The target is the transposase family protein from Escherichia coli, and the binder is a nanobody; residues are numbered sequentially along each chain shown.

Target sequence: MELKKLMEHISIIPDYRQAWKVEHKLSDILLLTICAVISGAEGWEDIEHFGETHLDYLKQYGDFENGIPVHDTIARVLS

Starting nanobody: DVQLVESGGGLVQPGGSLRLSCAASESISNVLFMAWYRQGPGEQRELVAVIFVFGFTHYADSVKGRFTISRDNAKNMVYLLMSNLRPEDTAVYYCNRLFGEPWGQGTQVTVSS

Computed backbone of the complex, before any changes:
């Protein structure tokens, strides 16, 4: 899977949240989630942990200057 | 709440095929990830396949190349086409949102001679 092509597809998904209120864009949360699931994540906490342990890699493709979203945020946005 | 009803399971010989269906009670067009899981006897439920709203898919290694997940948002359906079935695929199969709850009753797939 080419992450650049993936980002092209997920960047056009509308984010219903108000941009000034969010620390993490929908596209960044989706990038994190897809990468984590491919790597075997089994729950929302696994996705958060995956993000923390692969932060430098994820930063190459998404904006994680504010770190990794907590699992409750990931679940709320993607549920 | 979206209710999900699985169907299409049954008894099949090794090497056979089945197509599982998942009917949603409400629109799934805005559900970003839909998934199939399975739980064998005495085992924990495991992710089998996931499909993203734009068609990206991911499969567990044990089923890669044999199973195909698809979704039809207009019909509120998710499908799992299972080919070249093995006894190890025997399980109750569940449809859900990725890491979602609650679980439906599932549909039993039994692969046996």
């Amino acid at each position: 899977m080419e992450l650049k092509k993936l980002m092209e597809h997920i960047s056009i998904i509308p984010d219903y949240r108000q941009a000034w209120k969010v620390e993490h864009k929908l596209s960044d949360i989706l990038l994190l989630t897809i990468c984590a699931v491919i790597s075997g994540a089994e729950g929302w906490e696994d996705i958060e942990h995956f993000g923390e342990t692969h932060l430098d890699y994820l930063k190459q493709y998404g904006d994680f200057e504010n770190g990794i979203p907590v699992h409750d945020t990931i679940a709320r946005v993607l549920s | 709440d979206v209710q999900l009803v699985e169907s299409g399971g049954g008894l099949v010989q090794p090497g056979g095929s089945l197509r599982l269906s998942c009917a949603a009670s409400e629109s799934i067009s805005n559900v970003l990830f839909m998934a199939w899981y399975r739980q064998g006897p005495g085992e924990q439920r495991e992710l089998v396949a996931v499909i993203f709203v734009f068609g990206f898919t991911h499969y567990a290694d044990s089923v890669k190349g044999r199973f195909t997940i698809s979704r039809d948002n207009a019909k509120n359906m998710v499908y799992l086409l299972m080919s070249n079935l093995r006894p190890e695929d025997t399980a109750v199969y569940y449809c859900n949102r990725l890491f979602g709850e609650p679980w439906g009753q599932g549909t039993q797939v039994t692969v046996s001679s």

Both the structures and the effects on binding described here are computed from models, and nothing has been tested at the bench.

The first variant makes one change in CDR3, F99M. Predicted binding is greatly reduced, so the starting design stays the incumbent. In the incumbent, the binder's F99 lies against the target's E42, G43, W44 and I47. With M99, the model no longer places the side chain with confidence. Methionine is hydrophobic but has no ring, so the loss probably reflects a need for an aromatic group beside W44.

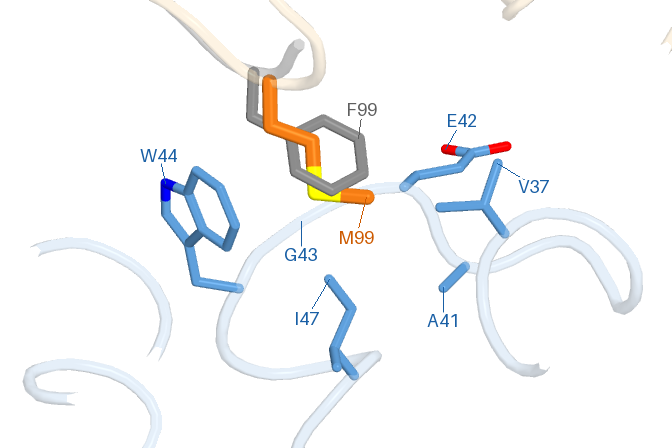
Close-up of F99M, with the old side chain in gray, the new one in orange and the target's residues, including E42, W44 and I47, in blue. Here and below, any dashes link polar atoms that lie close in one sampled model; a bond that most other predictions lack is treated as absent in the text.

The next variant puts a small polar side chain at the same position, F99N. Predicted binding is again greatly reduced, and the incumbent stands. F99's contacts with the target's E42, G43, W44 and I47 are replaced by a side chain whose position the model can't settle. Asparagine is smaller and polar, so it likely offers too little hydrophobic surface to W44 and I47.

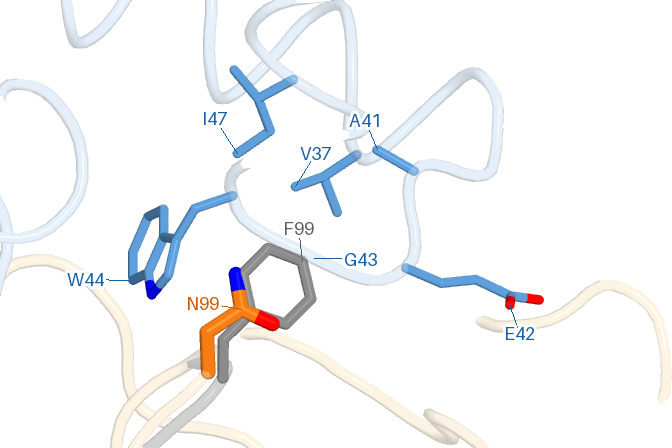
Close-up of F99N, with the variant laid onto the earlier design's pose, near the target's E42, G43, W44 and I47.

A third variant at this position is F99S. Predicted binding is greatly reduced once more, and nothing is carried forward. The phenylalanine's contacts with the target's E42, G43, W44 and I47 can't be replaced with any confidence by S99. Serine is tiny and polar, so the simplest inference is that most of the hydrophobic contact goes with the ring.

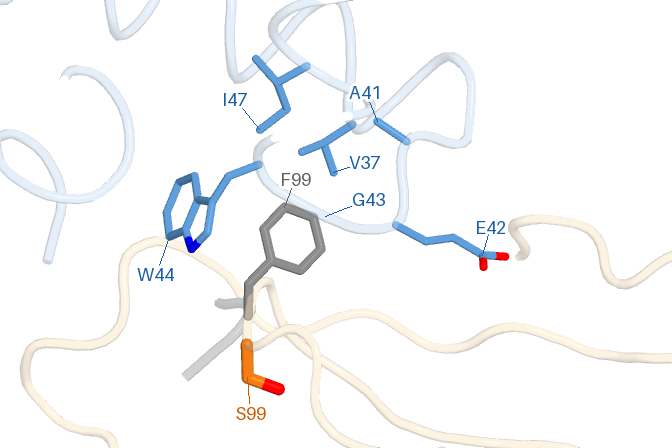
Close-up of F99S, with the target's V37, A41, E42, G43, W44 and I47 drawn.

Next door in CDR3, a variant makes the change L98F. Predicted binding is reduced, and the incumbent is kept. L98 makes only light contact with the target's T33, V37 and W44, and the model is unsure where F98 goes. Phenylalanine is bulkier than leucine, so there may not be room for it here, even though the surroundings are largely hydrophobic.

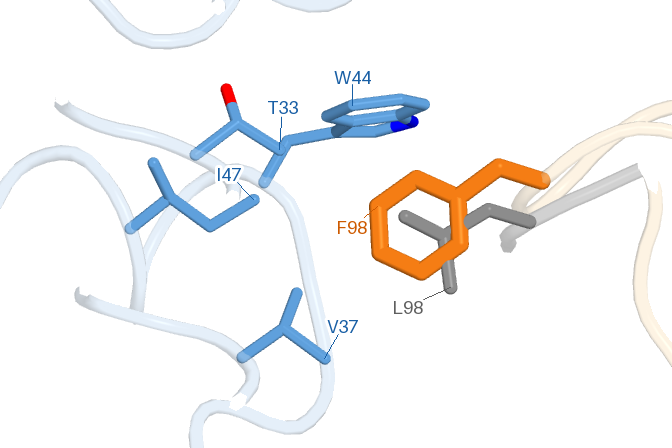
Close-up of L98F, with the target's T33, V37, W44 and I47 drawn.

Moving to CDR2, the next variant is V53T. Predicted binding is unchanged, so the change isn't adopted. Neither V53 nor T53 holds a steady contact with the target. Nearby, the binder's F52 picks up the target's I34, and F54 picks up L6 and I10, but these gains don't shift the prediction. Swapping one small side chain for another probably matters little where the target isn't being touched.

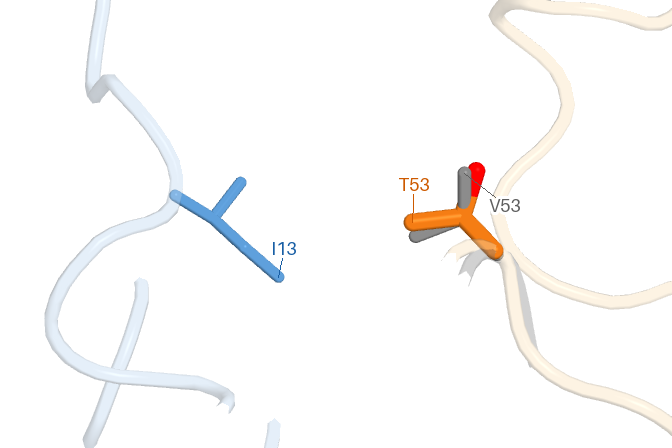
Close-up of V53T, with the target's I13 drawn.

The next variant combines three changes: F56M and H58L in CDR2 and F99W in CDR3. Predicted binding is reduced, and the incumbent stays. Before the changes, F56 lies against the target's M1, I34 and I38, H58 against I38, and F99 against E42, G43, W44 and I47. None of the three replacements is placed confidently. Tryptophan keeps an aromatic ring at position 99 but is larger than phenylalanine, so size may be part of the problem; with three changes together, the blame can't be assigned.

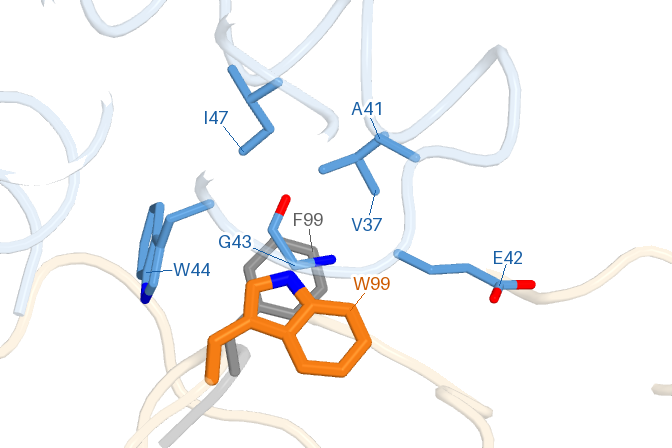
Close-up of F99W from this variant, with the target's V37, A41, E42, G43, W44 and I47 drawn.

Back to a single change in CDR2: F52I. Predicted binding is unchanged, and the incumbent remains. F52 touches the target's I10, I13 and L30, whereas I52 touches I34 instead. Meanwhile the binder's F33 gains contact with the target's L78. Isoleucine is smaller but still hydrophobic, which probably suits this greasy patch well enough to offset the lost ring.

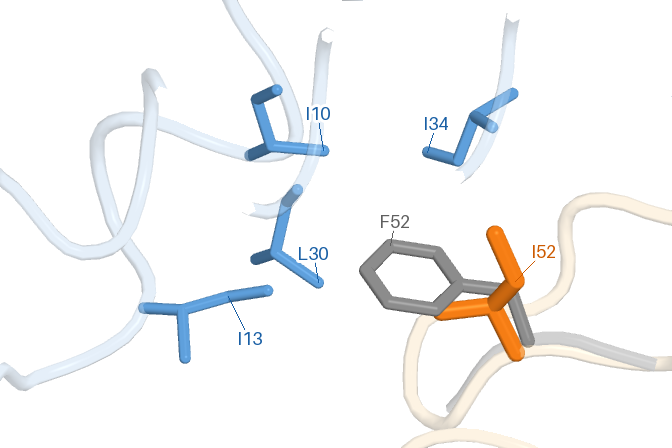
Close-up of F52I, with the target's I10, I13, L30 and I34 drawn.

In CDR1, the next variant makes the change L32F. Predicted binding is improved, and this variant becomes the new incumbent. L32 only grazes the target's I13, L26, L30 and L78, while F32 makes firm contact with L26, L30 and L78. The larger aromatic side chain probably covers more of this hydrophobic surface than leucine can.

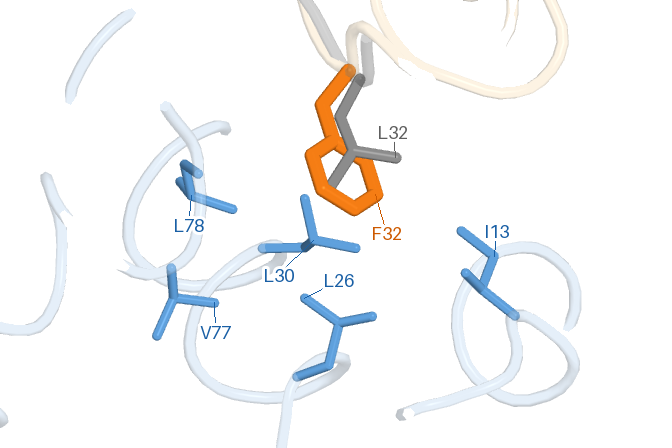
Close-up of L32F, with the target's I13, L26, L30, V77 and L78 drawn.

Building on that, a variant combines F32W in CDR1 with F52L and F56M in CDR2. Predicted binding is reduced, so F32, F52 and F56 all stay. W32 keeps F32's contacts with the target's L26, L30 and L78 and adds I13. L52 keeps I34 but loses V37, and M56 trades M1 for L6 and I34. The unchanged F54 swaps I12 for I10. On paper the contacts look about as plentiful as before, so they don't explain the drop, and no single change can be blamed.

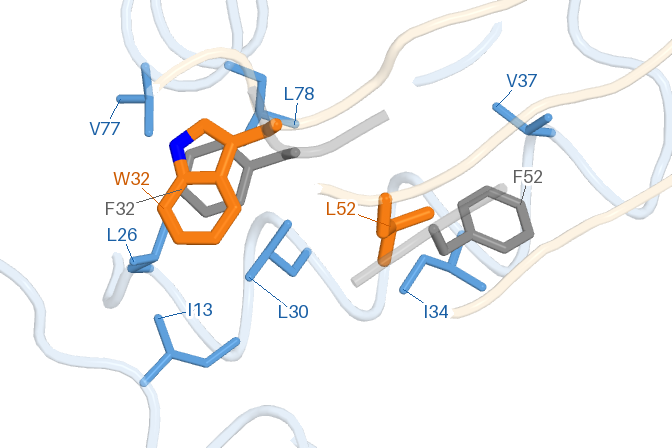
Close-up of F32W and F52L, with target residues including I13, L26, L30, I34 and L78 drawn.

Another triple variant carries F56L in CDR2 with R97Y and F99W in CDR3. Predicted binding is greatly reduced, and the incumbent holds. Here F56 contacts the target's M1, R97 brushes S79, and F99 sits against E42, G43, W44 and I47. The model can't place any of the three new side chains reliably. R97Y also removes a positive charge, but its effect can't be separated from the other two.

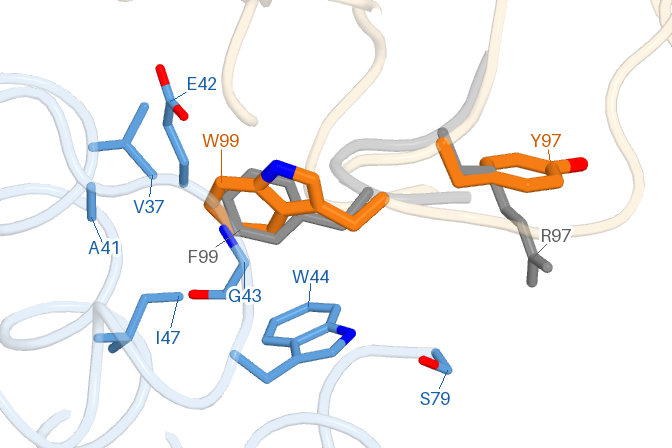
Close-up of F99W and R97Y, with target residues including E42, W44, I47 and S79 drawn.

The next variant is a single trim at the start of CDR2, V50A. Predicted binding is greatly reduced, and V50 is retained. In the incumbent V50 has just a light contact with the target's V37, and A50 has no dependable placement at all. Alanine is smaller, so it may leave a gap, though losing so slight a contact doesn't obviously account for so large an effect.

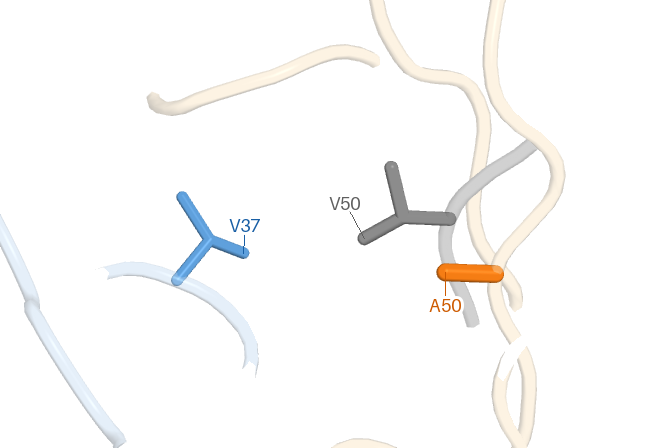
Close-up of V50A, with the target's V37 drawn.

Further along CDR2, a variant makes the change F54Y. Predicted binding is improved, and Y54 joins F32 in the new incumbent. F54 touches the target's H9, I12 and I13, while Y54 keeps only I13. Tyrosine retains the aromatic ring and adds a polar hydroxyl, but a shorter list of contacts doesn't explain the gain.

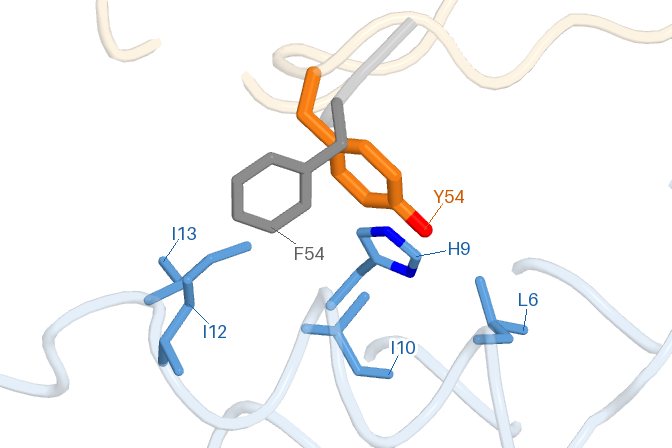
Close-up of F54Y, with the target's L6, H9, I10, I12 and I13 drawn.

A new triple variant combines F32Y in CDR1 with F52L and H58R in CDR2. Predicted binding is reduced, and the incumbent survives. Y32 keeps the target's L26 and L78, gains I13 and loses L30. L52 keeps I13 but gives up I10 and L30. R58 still touches I38 and adds a salt bridge to the target's E2, as opposite charges would allow. Elsewhere F56 exchanges M1 and I38 for L6, F33 gains L78, and L98 gains V37. The new salt bridge evidently doesn't make up for the rest, but which change does the harm isn't clear.

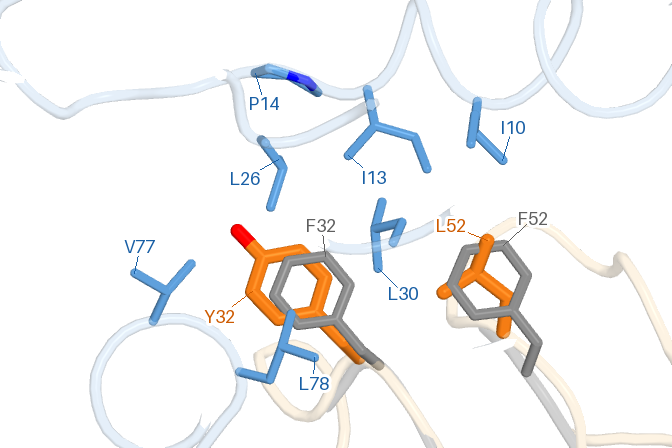
Close-up of F32Y and F52L, with target residues including I10, I13, L26, L30 and L78 drawn.

The next variant returns to a quiet spot in CDR2 with V53I. Predicted binding is unchanged, and V53 is kept. V53 has no steady contact with the target, and I53 manages only a light touch on I13. The extra bulk of isoleucine is hydrophobic, but so faint a contact is probably too little to register.

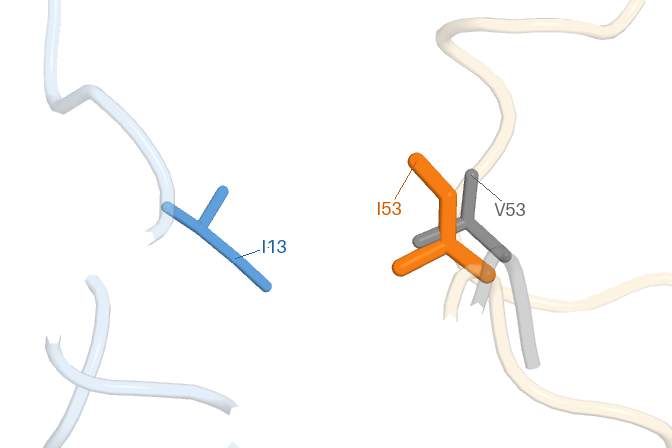
Close-up of V53I, with the target's I13 drawn.

Beside it, a variant makes the change Y54S. Predicted binding is reduced, and Y54 stays in the incumbent. Y54 rests against the target's I13, and S54 has no steady contact with the target. Serine has a hydroxyl but no ring, so the loss is probably about missing hydrophobic bulk.

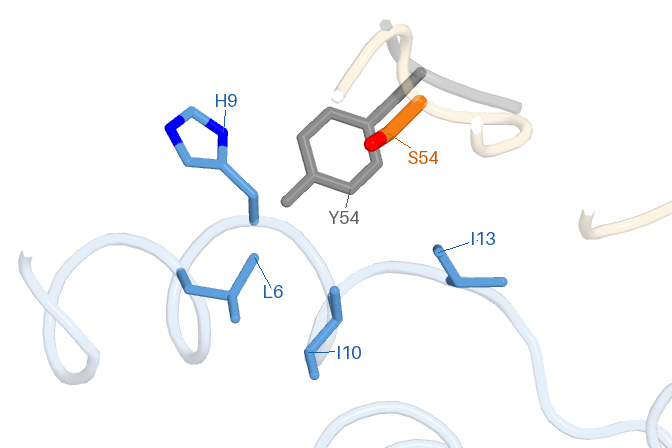
Close-up of Y54S, with the target's L6, H9, I10 and I13 drawn.

Three changes come next: F32M in CDR1, with Y54W and F56L in CDR2. Predicted binding is greatly reduced, and none of them is adopted. M32 only skims the target's I13, L26 and L78, where F32 had firm contact with L26, L30 and L78. W54 keeps I13 and adds I10, while L56 swaps solid contact with M1, I34 and I38 for a faint one with L6. F52 also loses I10 and L30, though F33 gains L78. Two rings are lost together at positions 32 and 56, which may well contribute, but the changes aren't separated.

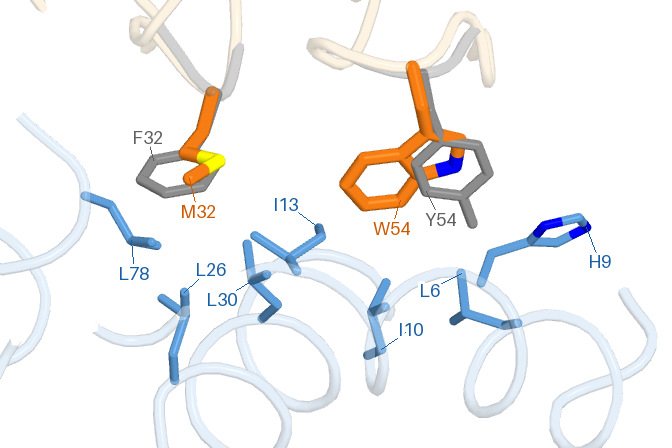
Close-up of F32M and Y54W, with target residues including I10, I13, L26, L30 and L78 drawn.

The following variant pairs F32Y in CDR1 with F52I and Y54L in CDR2. Predicted binding is unchanged, so the incumbent remains. Y32 holds the same target residues as F32: L26, L30 and L78. I52 gives up I10, I13 and L30 for I34, while L54 keeps I13 and adds H9 and I10. The binder's L98 also gains V37. All three replacements keep sizeable hydrophobic surface, which may be why the prediction holds level, though opposing effects could be cancelling out.

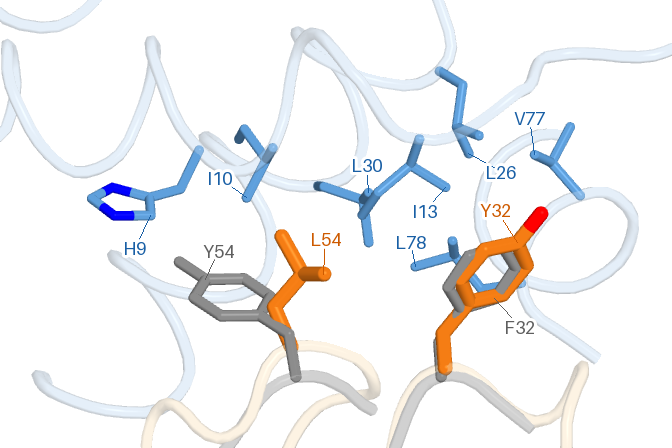
Close-up of F32Y and Y54L, with target residues including H9, I10, I13, L26, L30 and L78 drawn.

Another variant combines N30G and F32Y in CDR1 with H58N in CDR2. Predicted binding is improved, and all three changes enter the new incumbent. Neither N30 nor G30 steadily contacts the target. Y32 keeps L26, L30 and L78, and N58 keeps H58's contact with I38. Since the contacts are the same before and after, they don't explain the gain, and credit can't be divided among the three.

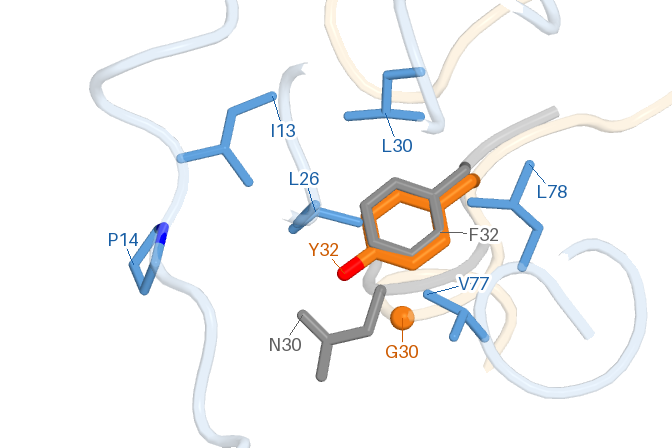
Close-up of F32Y and N30G, with the target's I13, P14, L26, L30, V77 and L78 drawn.

Then comes a single change in CDR2, F52W. Predicted binding is greatly reduced, and F52 remains. W52 keeps the target's I10 and L30 and swaps I13 for I34, while the binder's F56 loses M1. Tryptophan is larger than phenylalanine, so it may crowd this site and disturb its neighbor.

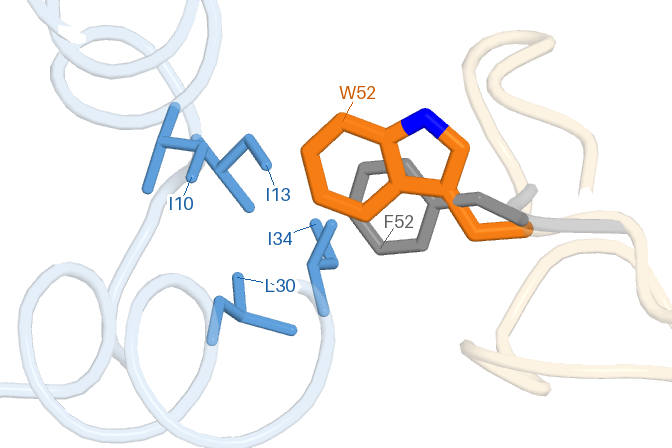
Close-up of F52W, with the target's I10, I13, L30 and I34 drawn.

The overall best is therefore the variant that brought in N30G, F32Y and H58N on top of the earlier F54Y. Against the starting design it carries G30, Y32, Y54 and N58, and its predicted binding is greatly improved, with moderate confidence in the modeled interface.

Final nanobody: DVQLVESGGGLVQPGGSLRLSCAASESISGVYFMAWYRQGPGEQRELVAVIFVYGFTNYADSVKGRFTISRDNAKNMVYLLMSNLRPEDTAVYYCNRLFGEPWGQGTQVTVSS

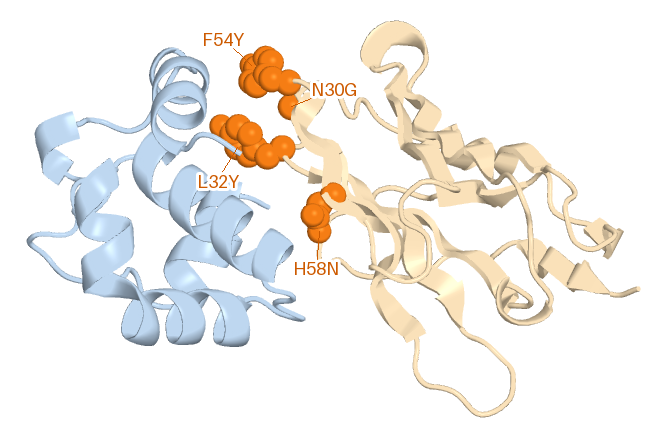
The whole final complex, with the target in pale blue, the binder in pale orange and the side chains that differ from the start as orange spheres.

So what does this target want from a binder? The predictions favor a mostly hydrophobic, aromatic surface. Position 99 is the most demanding: phenylalanine sits against the target's E42, G43, W44 and I47, and methionine, asparagine and serine each cost a great deal on their own. Tryptophan appears there only in losing combinations, so the case against it is weaker.

Position 32 favors an aromatic side chain against L26, L30 and L78. Phenylalanine beats leucine outright; tyrosine is in the best design, but its own effect is never isolated. At position 54, tyrosine is favored over both phenylalanine and serine, near I13.

Position 52 needs a hydrophobic side chain of moderate size: isoleucine matches phenylalanine, tryptophan is strongly disfavored, and leucine is seen only in losing combinations. Keep phenylalanine at 56, near M1, I34 and I38, since methionine and leucine also appear only in variants that lose, though always with other changes. At 58, asparagine keeps the contact with I38 and belongs to the best design, while leucine and arginine come only in losing groups.

Light contacts still deserve care. Trimming V50 to alanine or enlarging L98 to phenylalanine lowers predicted binding, whereas V53 accepts threonine or isoleucine with no real effect. Above all, avoid small or polar replacements at 99, serine at 54 and extra bulk at 52, and don't count on a longer list of contacts, or even a new salt bridge, to mean stronger predicted binding.